# Mutating a minibinder against DNA polymerase III subunit chi

The target was DNA polymerase III subunit chi from an unclassified Hydrogenophaga.

Target sequence: MTEVAFHLNVGDTNAYACRLLRKAYLRGSKLLVCGDEHALDALDRALWLMGQGEFVPHARDSEPAHVLRRSPIVLSARETDRFDADVLVNMGSAVPAAVERFERVIELVSGGADDRQGARERWRQYKDAGLEPVAHDIAGYREA

Starting minibinder: MSKYDEIIEKLEGNKEQLAIFLGISIYLLRKGYKEILEIFLDAALAINEKFKNNEEEKSKFYKELAKKMMEFIKEKEKQ

A model of the two together, with the target as the first chain:
Amino acid sequence: MTEVAFHLNVGDTNAYACRLLRKAYLRGSKLLVCGDEHALDALDRALWLMGQGEFVPHARDSEPAHVLRRSPIVLSARETDRFDADVLVNMGSAVPAAVERFERVIELVSGGADDRQGARERWRQYKDAGLEPVAHDIAGYREA
Amino acid sequence: MSKYDEIIEKLEGNKEQLAIFLGISIYLLRKGYKEILEIFLDAALAINEKFKNNEEEKSKFYKELAKKMMEFIKEKEKQ
């Protein structure tokens, strides 16, 4: 059964996502990150620039298949079958169409009112699909 | 076996070294830096052989390479 977790009140979403993705990579996970193009462009840049010698290897879904096969993390504006992943990280506004493909879904939610309302809608959609999402309050992150 | 596959096989036991190799190679491929990419692949092969029995020195080299490569990326991404 797919596990769904909401990480709420994330302050600096890019910094949080970078740490999450690196930690998951080091554990051996393969991750698909979904979000709108602007959010993914910002995350892509952050992943190249945020560490001090700590790479988080990743690719965009538009890159050739041989690059995707080499990458443990793929950023995509929409769900893709070009990359098999264990974990979905959702930074977007929609519930993934094929949520059952993943062992885990992680929802990243900022403290903004619009983001919280979108997350409440997605929570309901997961419940309607027979899943039991859990919430983790990530209070205390400051924006960089 | 390609240079990529050989290097990855030798680094699979160390996720941090593998992350550095994958990160640098994917960046160079994305930017189309084919000549630099080939130099990097040859260097990784040489370092993996040179330090095949000294994991601490191999990690030290990859960490230093990662720092230099991040400086390079920062300079290229200023525009």
């Amino acid at each position: 059964m797919t596990e769904v977790a909401f990480h709420l009140n994330v302050g600096d979403t890019n910094a949080y996502a970078c740490r999450l993705l690196r930690k998951a990579y080091l554990r051996g996970s393969k991750l698909l990150v979904c979000g709108d193009e602007h959010a993914l462009d910002a995350l892509d840049r952050a992943l190249w620039l945020m560490g001090q010698g700590e790479f988080v290897p990743h690719a965009r879904d538009s890159e050739p298949a041989h690059v995707l096969r080499r990458s443990p993390i793929v950023l995509s504006a929409r769900e893709t079958d070009r990359f098999d992943a264990d974990v979905l990280v959702n930074m977007g506004s929609a519930v993934p169409a094929a949520v059952e493909r993943f062992e885990r879904v992680i929802e990243l939610v900022s403290g903004g009112a619009d983001d919280r309302q979108g997350a409440r809608e997605r929570w309901r959609q997961y419940k309607d699909a027979g899943l039991e999402p859990v919430a983790h309050d990530i209070a205390g992150y400051r924006e960089a | 076996m390609s240079k990529y596959d050989e290097i990855i096989e030798k680094l699979e036991g160390n996720k941090e070294q593998l992350a550095i190799f994958l990160g640098i190679s994917i960046y160079l491929l994305r930017k189309g830096y084919k000549e630099i990419l080939e130099i990097f692949l040859d260097a990784a092969l040489a370092i993996n052989e040179k330090f095949k029995n000294n994991e601490e020195e191999k990690s030290k080299f990859y960490k230093e390479l990662a720092k230099k490569m991040m400086e390079f990326i920062k300079e290229k991404e200023k525009q």

All structures and effects on binding described here were computational predictions, not measurements.

## Trial 1: E16->S

The binder mutation E16->S left predicted affinity about the same. On helix 2, the glutamate had formed a salt bridge with target R22, whereas serine found no lasting partner. Binder K15 also lost its backbone hydrogen bond to target Y25, suggesting that neither link was essential. The starting design remained the incumbent.

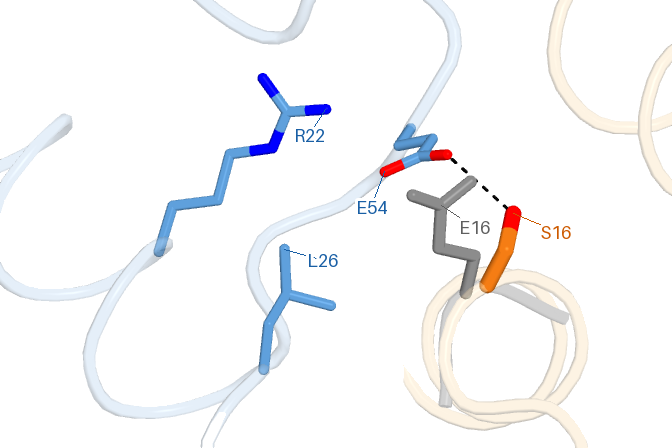
E16->S near target R22, L26 and E54, with the old side chain in gray, the new one in orange and target residues in blue. Only one of the repeated predictions is pictured each time, with dashes for its possible hydrogen bonds; the text counts only contacts that most of the models share.

## Trial 2: I24->K

With I24->K, also on helix 2, the design ranked far lower. Isoleucine had rested against target F55, and the lysine variant could not be placed reliably on the target. Burying a charge beside an aromatic ring was the likely problem.

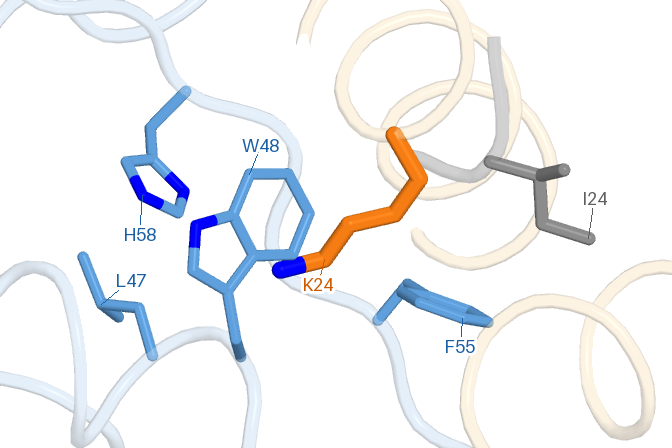
I24->K laid onto the earlier design's pose, with target L47, W48, F55 and H58.

## Trial 3: Y4->K

Y4->K, on helix 1, decreased predicted affinity. Tyrosine had lain against target R70, while lysine only grazed target H66. Binder D5 gained a salt bridge to that arginine and binder I8 gained contact with it, but these apparently could not replace an aromatic ring, a good partner for arginine's flat, charged tip.

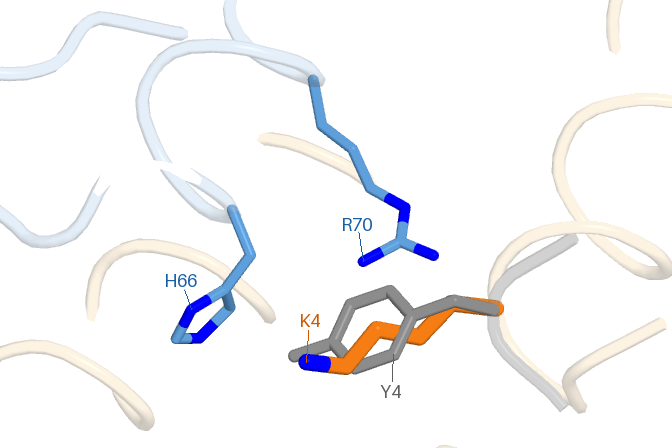
Y4->K beside target H66 and R70.

## Trial 4: A19->D

Predicted affinity decreased sharply with A19->D on helix 2. Alanine had fitted against target Y25 and P57, with its backbone hydrogen-bonded to the tyrosine. Aspartate still hydrogen-bonded to target Y25 but lost the proline, and the nearby salt bridge to target R22 disappeared. This snug spot probably suited a small, nonpolar side chain.

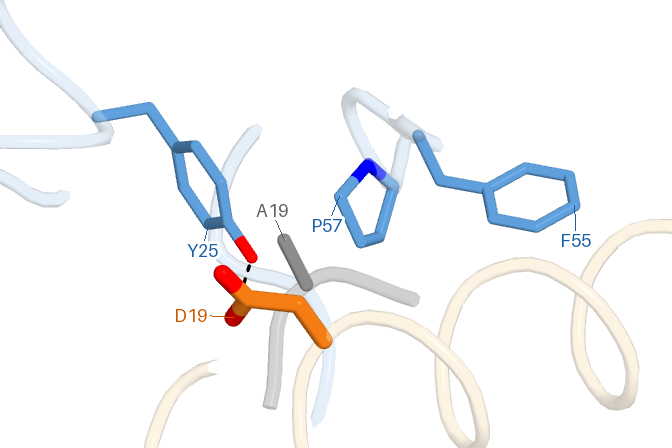
A19->D among target Y25, F55 and P57.

## Trial 5: F72->L

F72->L, on helix 4, ranked higher and became the incumbent. Neither residue had a steady contact with the target. Elsewhere, binder R30 lost its packing against target W48, and binder A66 and M70 lost theirs against target G53, so the contacts did not explain the gain.

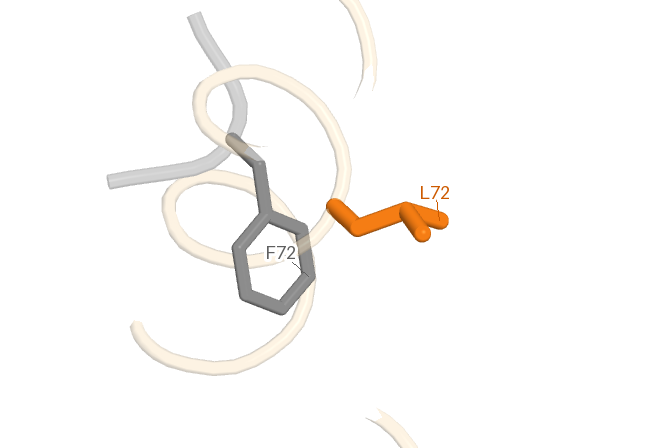
F72->L with the old binder laid onto the new pose and no target residue close enough to draw.

## Trial 6: Y27->L

Y27->L on helix 2 ranked far below the new incumbent. Leucine still met target W48, as tyrosine had, but binder M70 and I73 both lost touch with that tryptophan. The broad tyrosine ring may have helped organize the packing of both helices around it.

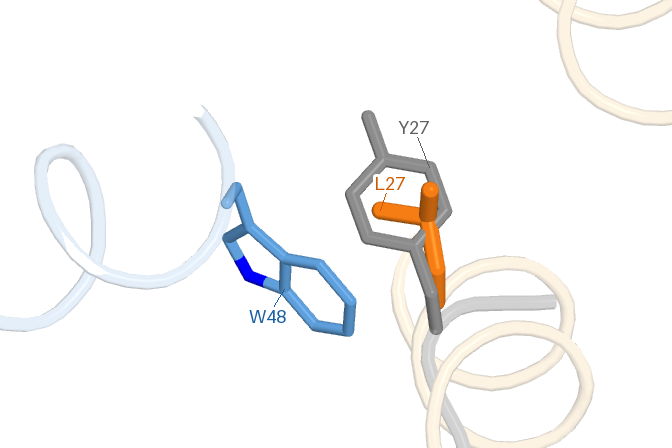
Y27->L next to target W48.

## Trial 7: I20->K

The helix 2 mutation I20->K decreased predicted affinity. Both side chains leaned on target F55, so the contact itself survived. A flexible, charged lysine was presumably a poorer match for the phenyl ring than a branched, hydrophobic isoleucine.

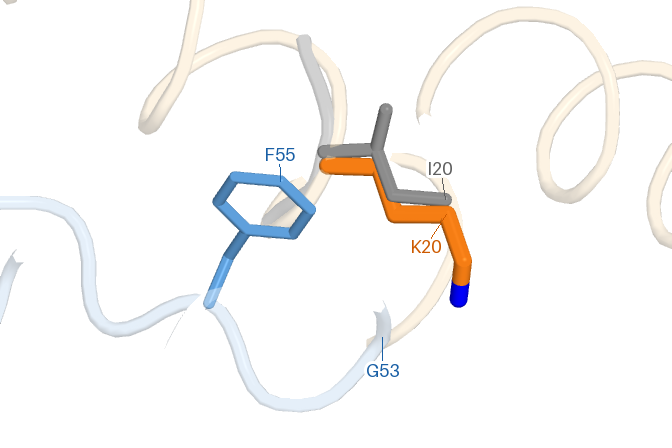
I20->K with target G53 and F55.

## Trial 8: L18->Y

L18->Y, again on helix 2, ranked much lower. Leucine had only brushed target Y25, yet with tyrosine the model found no convincing bound arrangement. So faint a contact could hardly explain the loss, though the larger ring may have been difficult to accommodate.

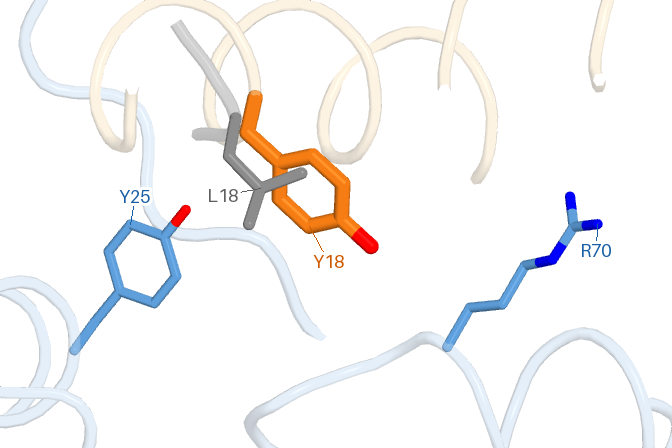
L18->Y near target Y25 and R70.

## Trial 9: L18->F

L18->F brought a large decrease in predicted affinity. Phenylalanine skimmed target Y25, as leucine had, and only just reached target R70. Since both aromatic replacements fared badly, ring size or shape seemed a likelier cause than tyrosine's hydroxyl.

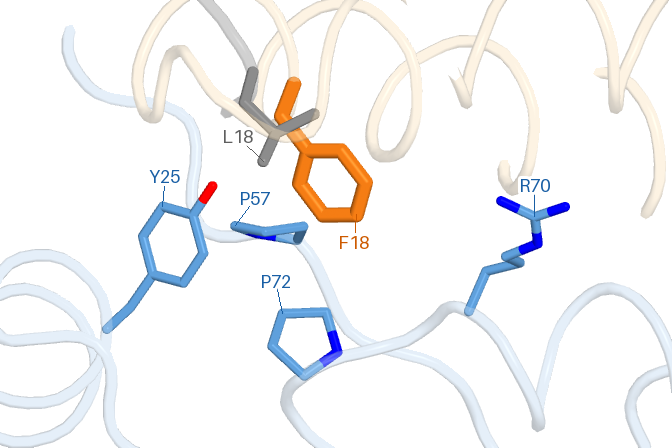
L18->F with target Y25, P57, R70 and P72.

## Trial 10: M70->W

On helix 4, M70->W sent the design far down the ranking. Methionine had nestled among target W48, Q52 and F55, while the tryptophan variant had no dependable placement. A rigid double ring probably could not follow a contour that had suited a slender, flexible chain.

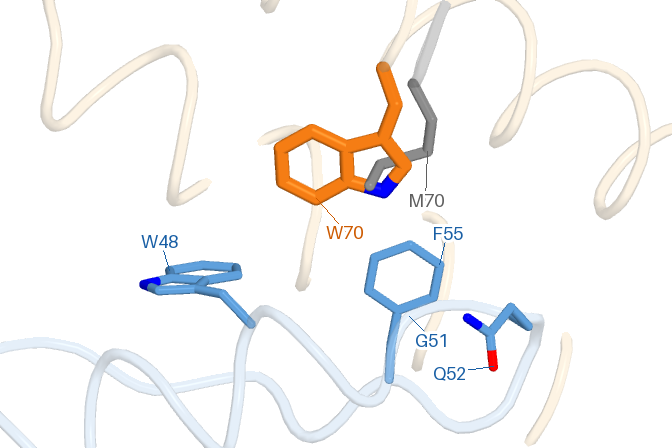
M70->W among target W48, G51, Q52 and F55.

## Trial 11: I73->M

Predicted affinity decreased steeply with I73->M on helix 4. Isoleucine had contacted target W48, and methionine reached both that residue and target F55. Binder M70 lost the tryptophan, while the contacts shed in trial 5 returned. The extra contacts did not account for the outcome; perhaps isoleucine's stiffer, branched shape mattered more.

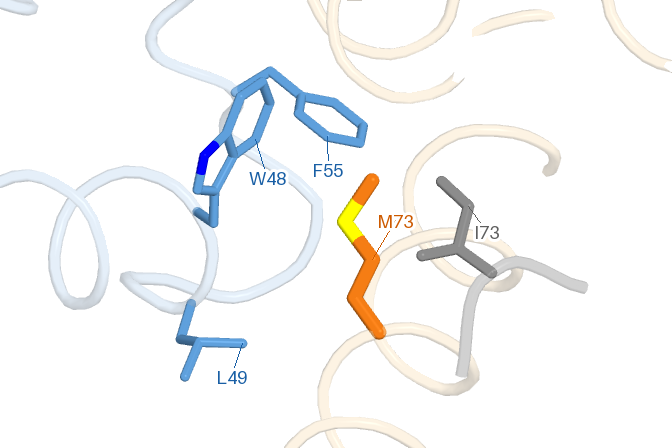
I73->M with target W48, L49 and F55, the old binder laid onto the new pose.

## Trial 12: Y27->M

Y27->M ranked lower than the incumbent. Methionine preserved the contact with target W48, and binder R30 gained a hydrogen bond to target H58, but binder I73 again lost the tryptophan. Methionine cost less than leucine had, yet both results suggested that hydrophobicity alone was no substitute for tyrosine's ring.

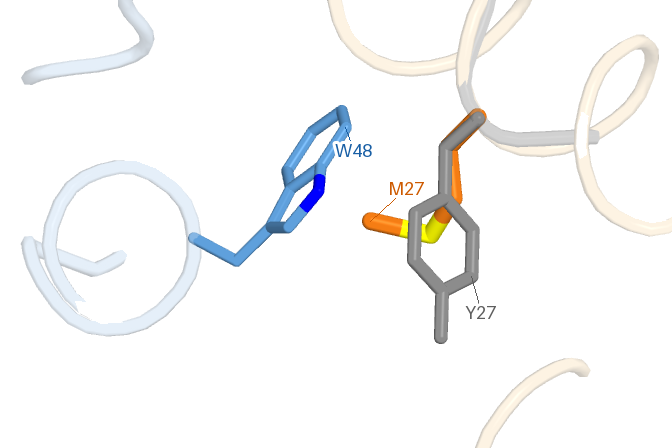
Y27->M beside target W48.

## Trial 13: L22->W

L22->W on helix 2 greatly decreased predicted affinity. Leucine had sat against target P57. Tryptophan kept that contact, added target Y25 and P72, and hydrogen-bonded to the backbone of target R70. These gains left the decrease unexplained, although fitting in so large a ring may have strained the interface.

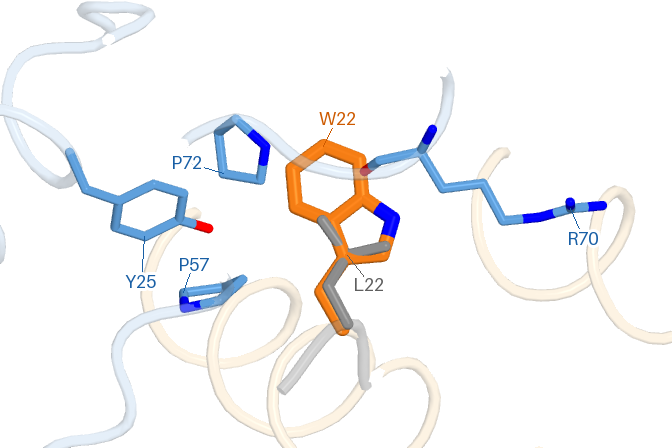
L22->W among target Y25, P57, R70 and P72.

## Trial 14: A66->E

The design carrying A66->E on helix 4 ranked far lower. Glutamate retained alanine's contact with target F55, reached target Q52 and hydrogen-bonded to the backbone of target G53. However, binder I20 lost its hold on the phenylalanine, hinting that the longer, charged chain disturbed the hydrophobic cluster there.

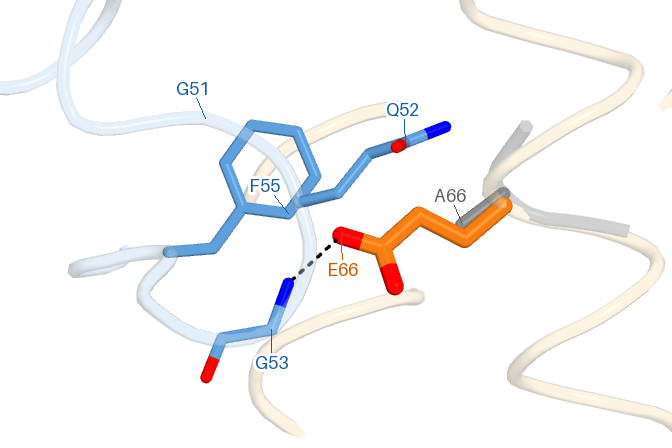
A66->E with target G51, Q52, G53 and F55.

## Trial 15: E55->P

E55->P, on binder helix 4, increased predicted affinity and joined F72->L in the incumbent. Neither glutamate nor proline engaged the target consistently, but binder R30 gained a hydrogen bond to target H58. Proline restricts backbone motion, so it may have helped indirectly by steadying the binder's shape.

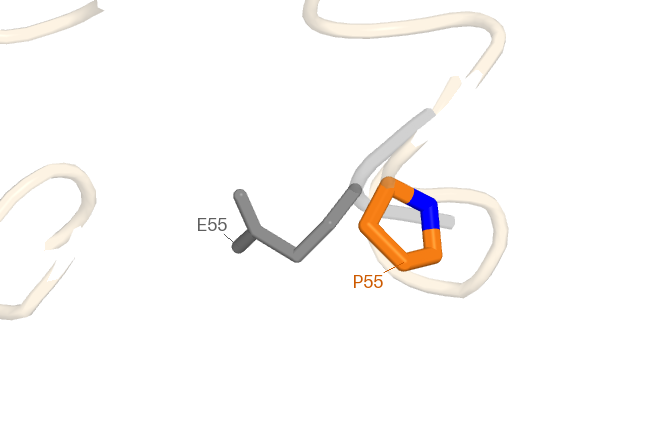
E55->P, with no target residue near enough to draw.

## Trial 16: G23->W

A large decrease in predicted affinity followed G23->W on helix 2. Glycine had lightly touched target W48, F55 and P57, and tryptophan pressed against all of them plus target V56. Meanwhile, binder I24 lost target F55, and binder R30 lost its links to target H58 and A59. The added bulk probably wedged apart closely fitting surfaces.

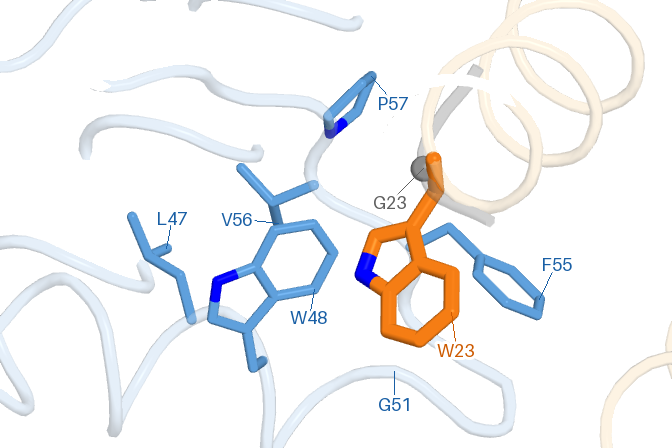
G23->W with target residues including W48, F55, V56 and P57.

## Trial 17: L22->T

L22->T ranked about level with the incumbent and was not kept. Threonine met target P57 just as leucine had, suggesting that this position did not need a large hydrophobic side chain.

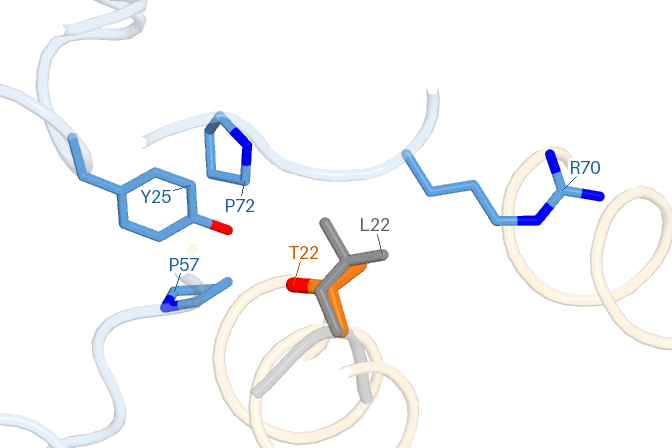
L22->T near target Y25, P57, R70 and P72.

## Trial 18: L22->E

With L22->E, predicted affinity increased, and the mutation was kept. Glutamate maintained the contact with target P57 and added a hydrogen bond to target Y25. Binder S2 and L29 also engaged target R70, and binder R30 hydrogen-bonded to the backbone of target H58, although binder M70 lost target W48. Glutamate plausibly offered a polar tip with more reach than threonine and without tryptophan's bulk.

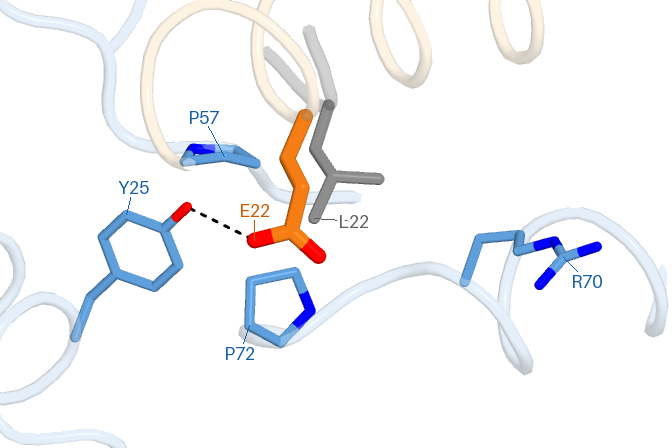
L22->E with target Y25, P57, R70 and P72.

## The final design

The best design combined L22->E, E55->P and F72->L. It ranked far higher than the start, and its interface was predicted with confidence.

Final sequence: MSKYDEIIEKLEGNKEQLAIFEGISIYLLRKGYKEILEIFLDAALAINEKFKNNPEEKSKFYKELAKKMMELIKEKEKQ

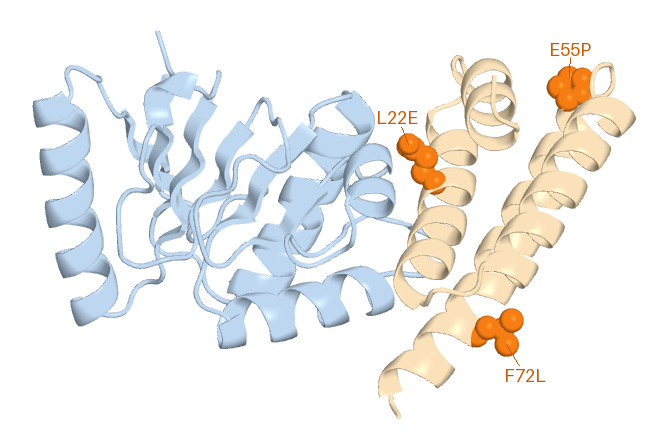
The final complex, with the target in pale blue, the binder in pale orange and side chains that differ from the start as orange spheres.

## What this target wants from a binder

The predictions favored a close hydrophobic fit around target W48 and F55. On the binder, that meant branched nonpolar residues at I20, I24 and I73, an aromatic ring at Y27, a flexible chain at M70, and small residues at G23 and A66. Beside target Y25 and P57, they favored a small alanine at binder position 19 and a hydrogen-bonding glutamate at 22.

Polar contacts surrounded this core in the final model. Binder R30 formed salt bridges with target D44 and E63 and hydrogen bonds with target H58, though it was never itself mutated. Target R70 was met by binder S2, Y4, D5, I26 and L29, with tyrosine preferred over lysine at position 4. Away from the interface, binder P55 and L72 each raised predicted affinity.

The changes to avoid, according to the predictions, were charge at binder positions 19, 20, 24 and 66, aromatic bulk at 18, 22, 23 and 70, and trading the shapes of Y27 or I73 for more flexible chains. Several such mutations added contacts and still ranked far lower, so preserving the fit of the core appeared to matter more than touching more of the target.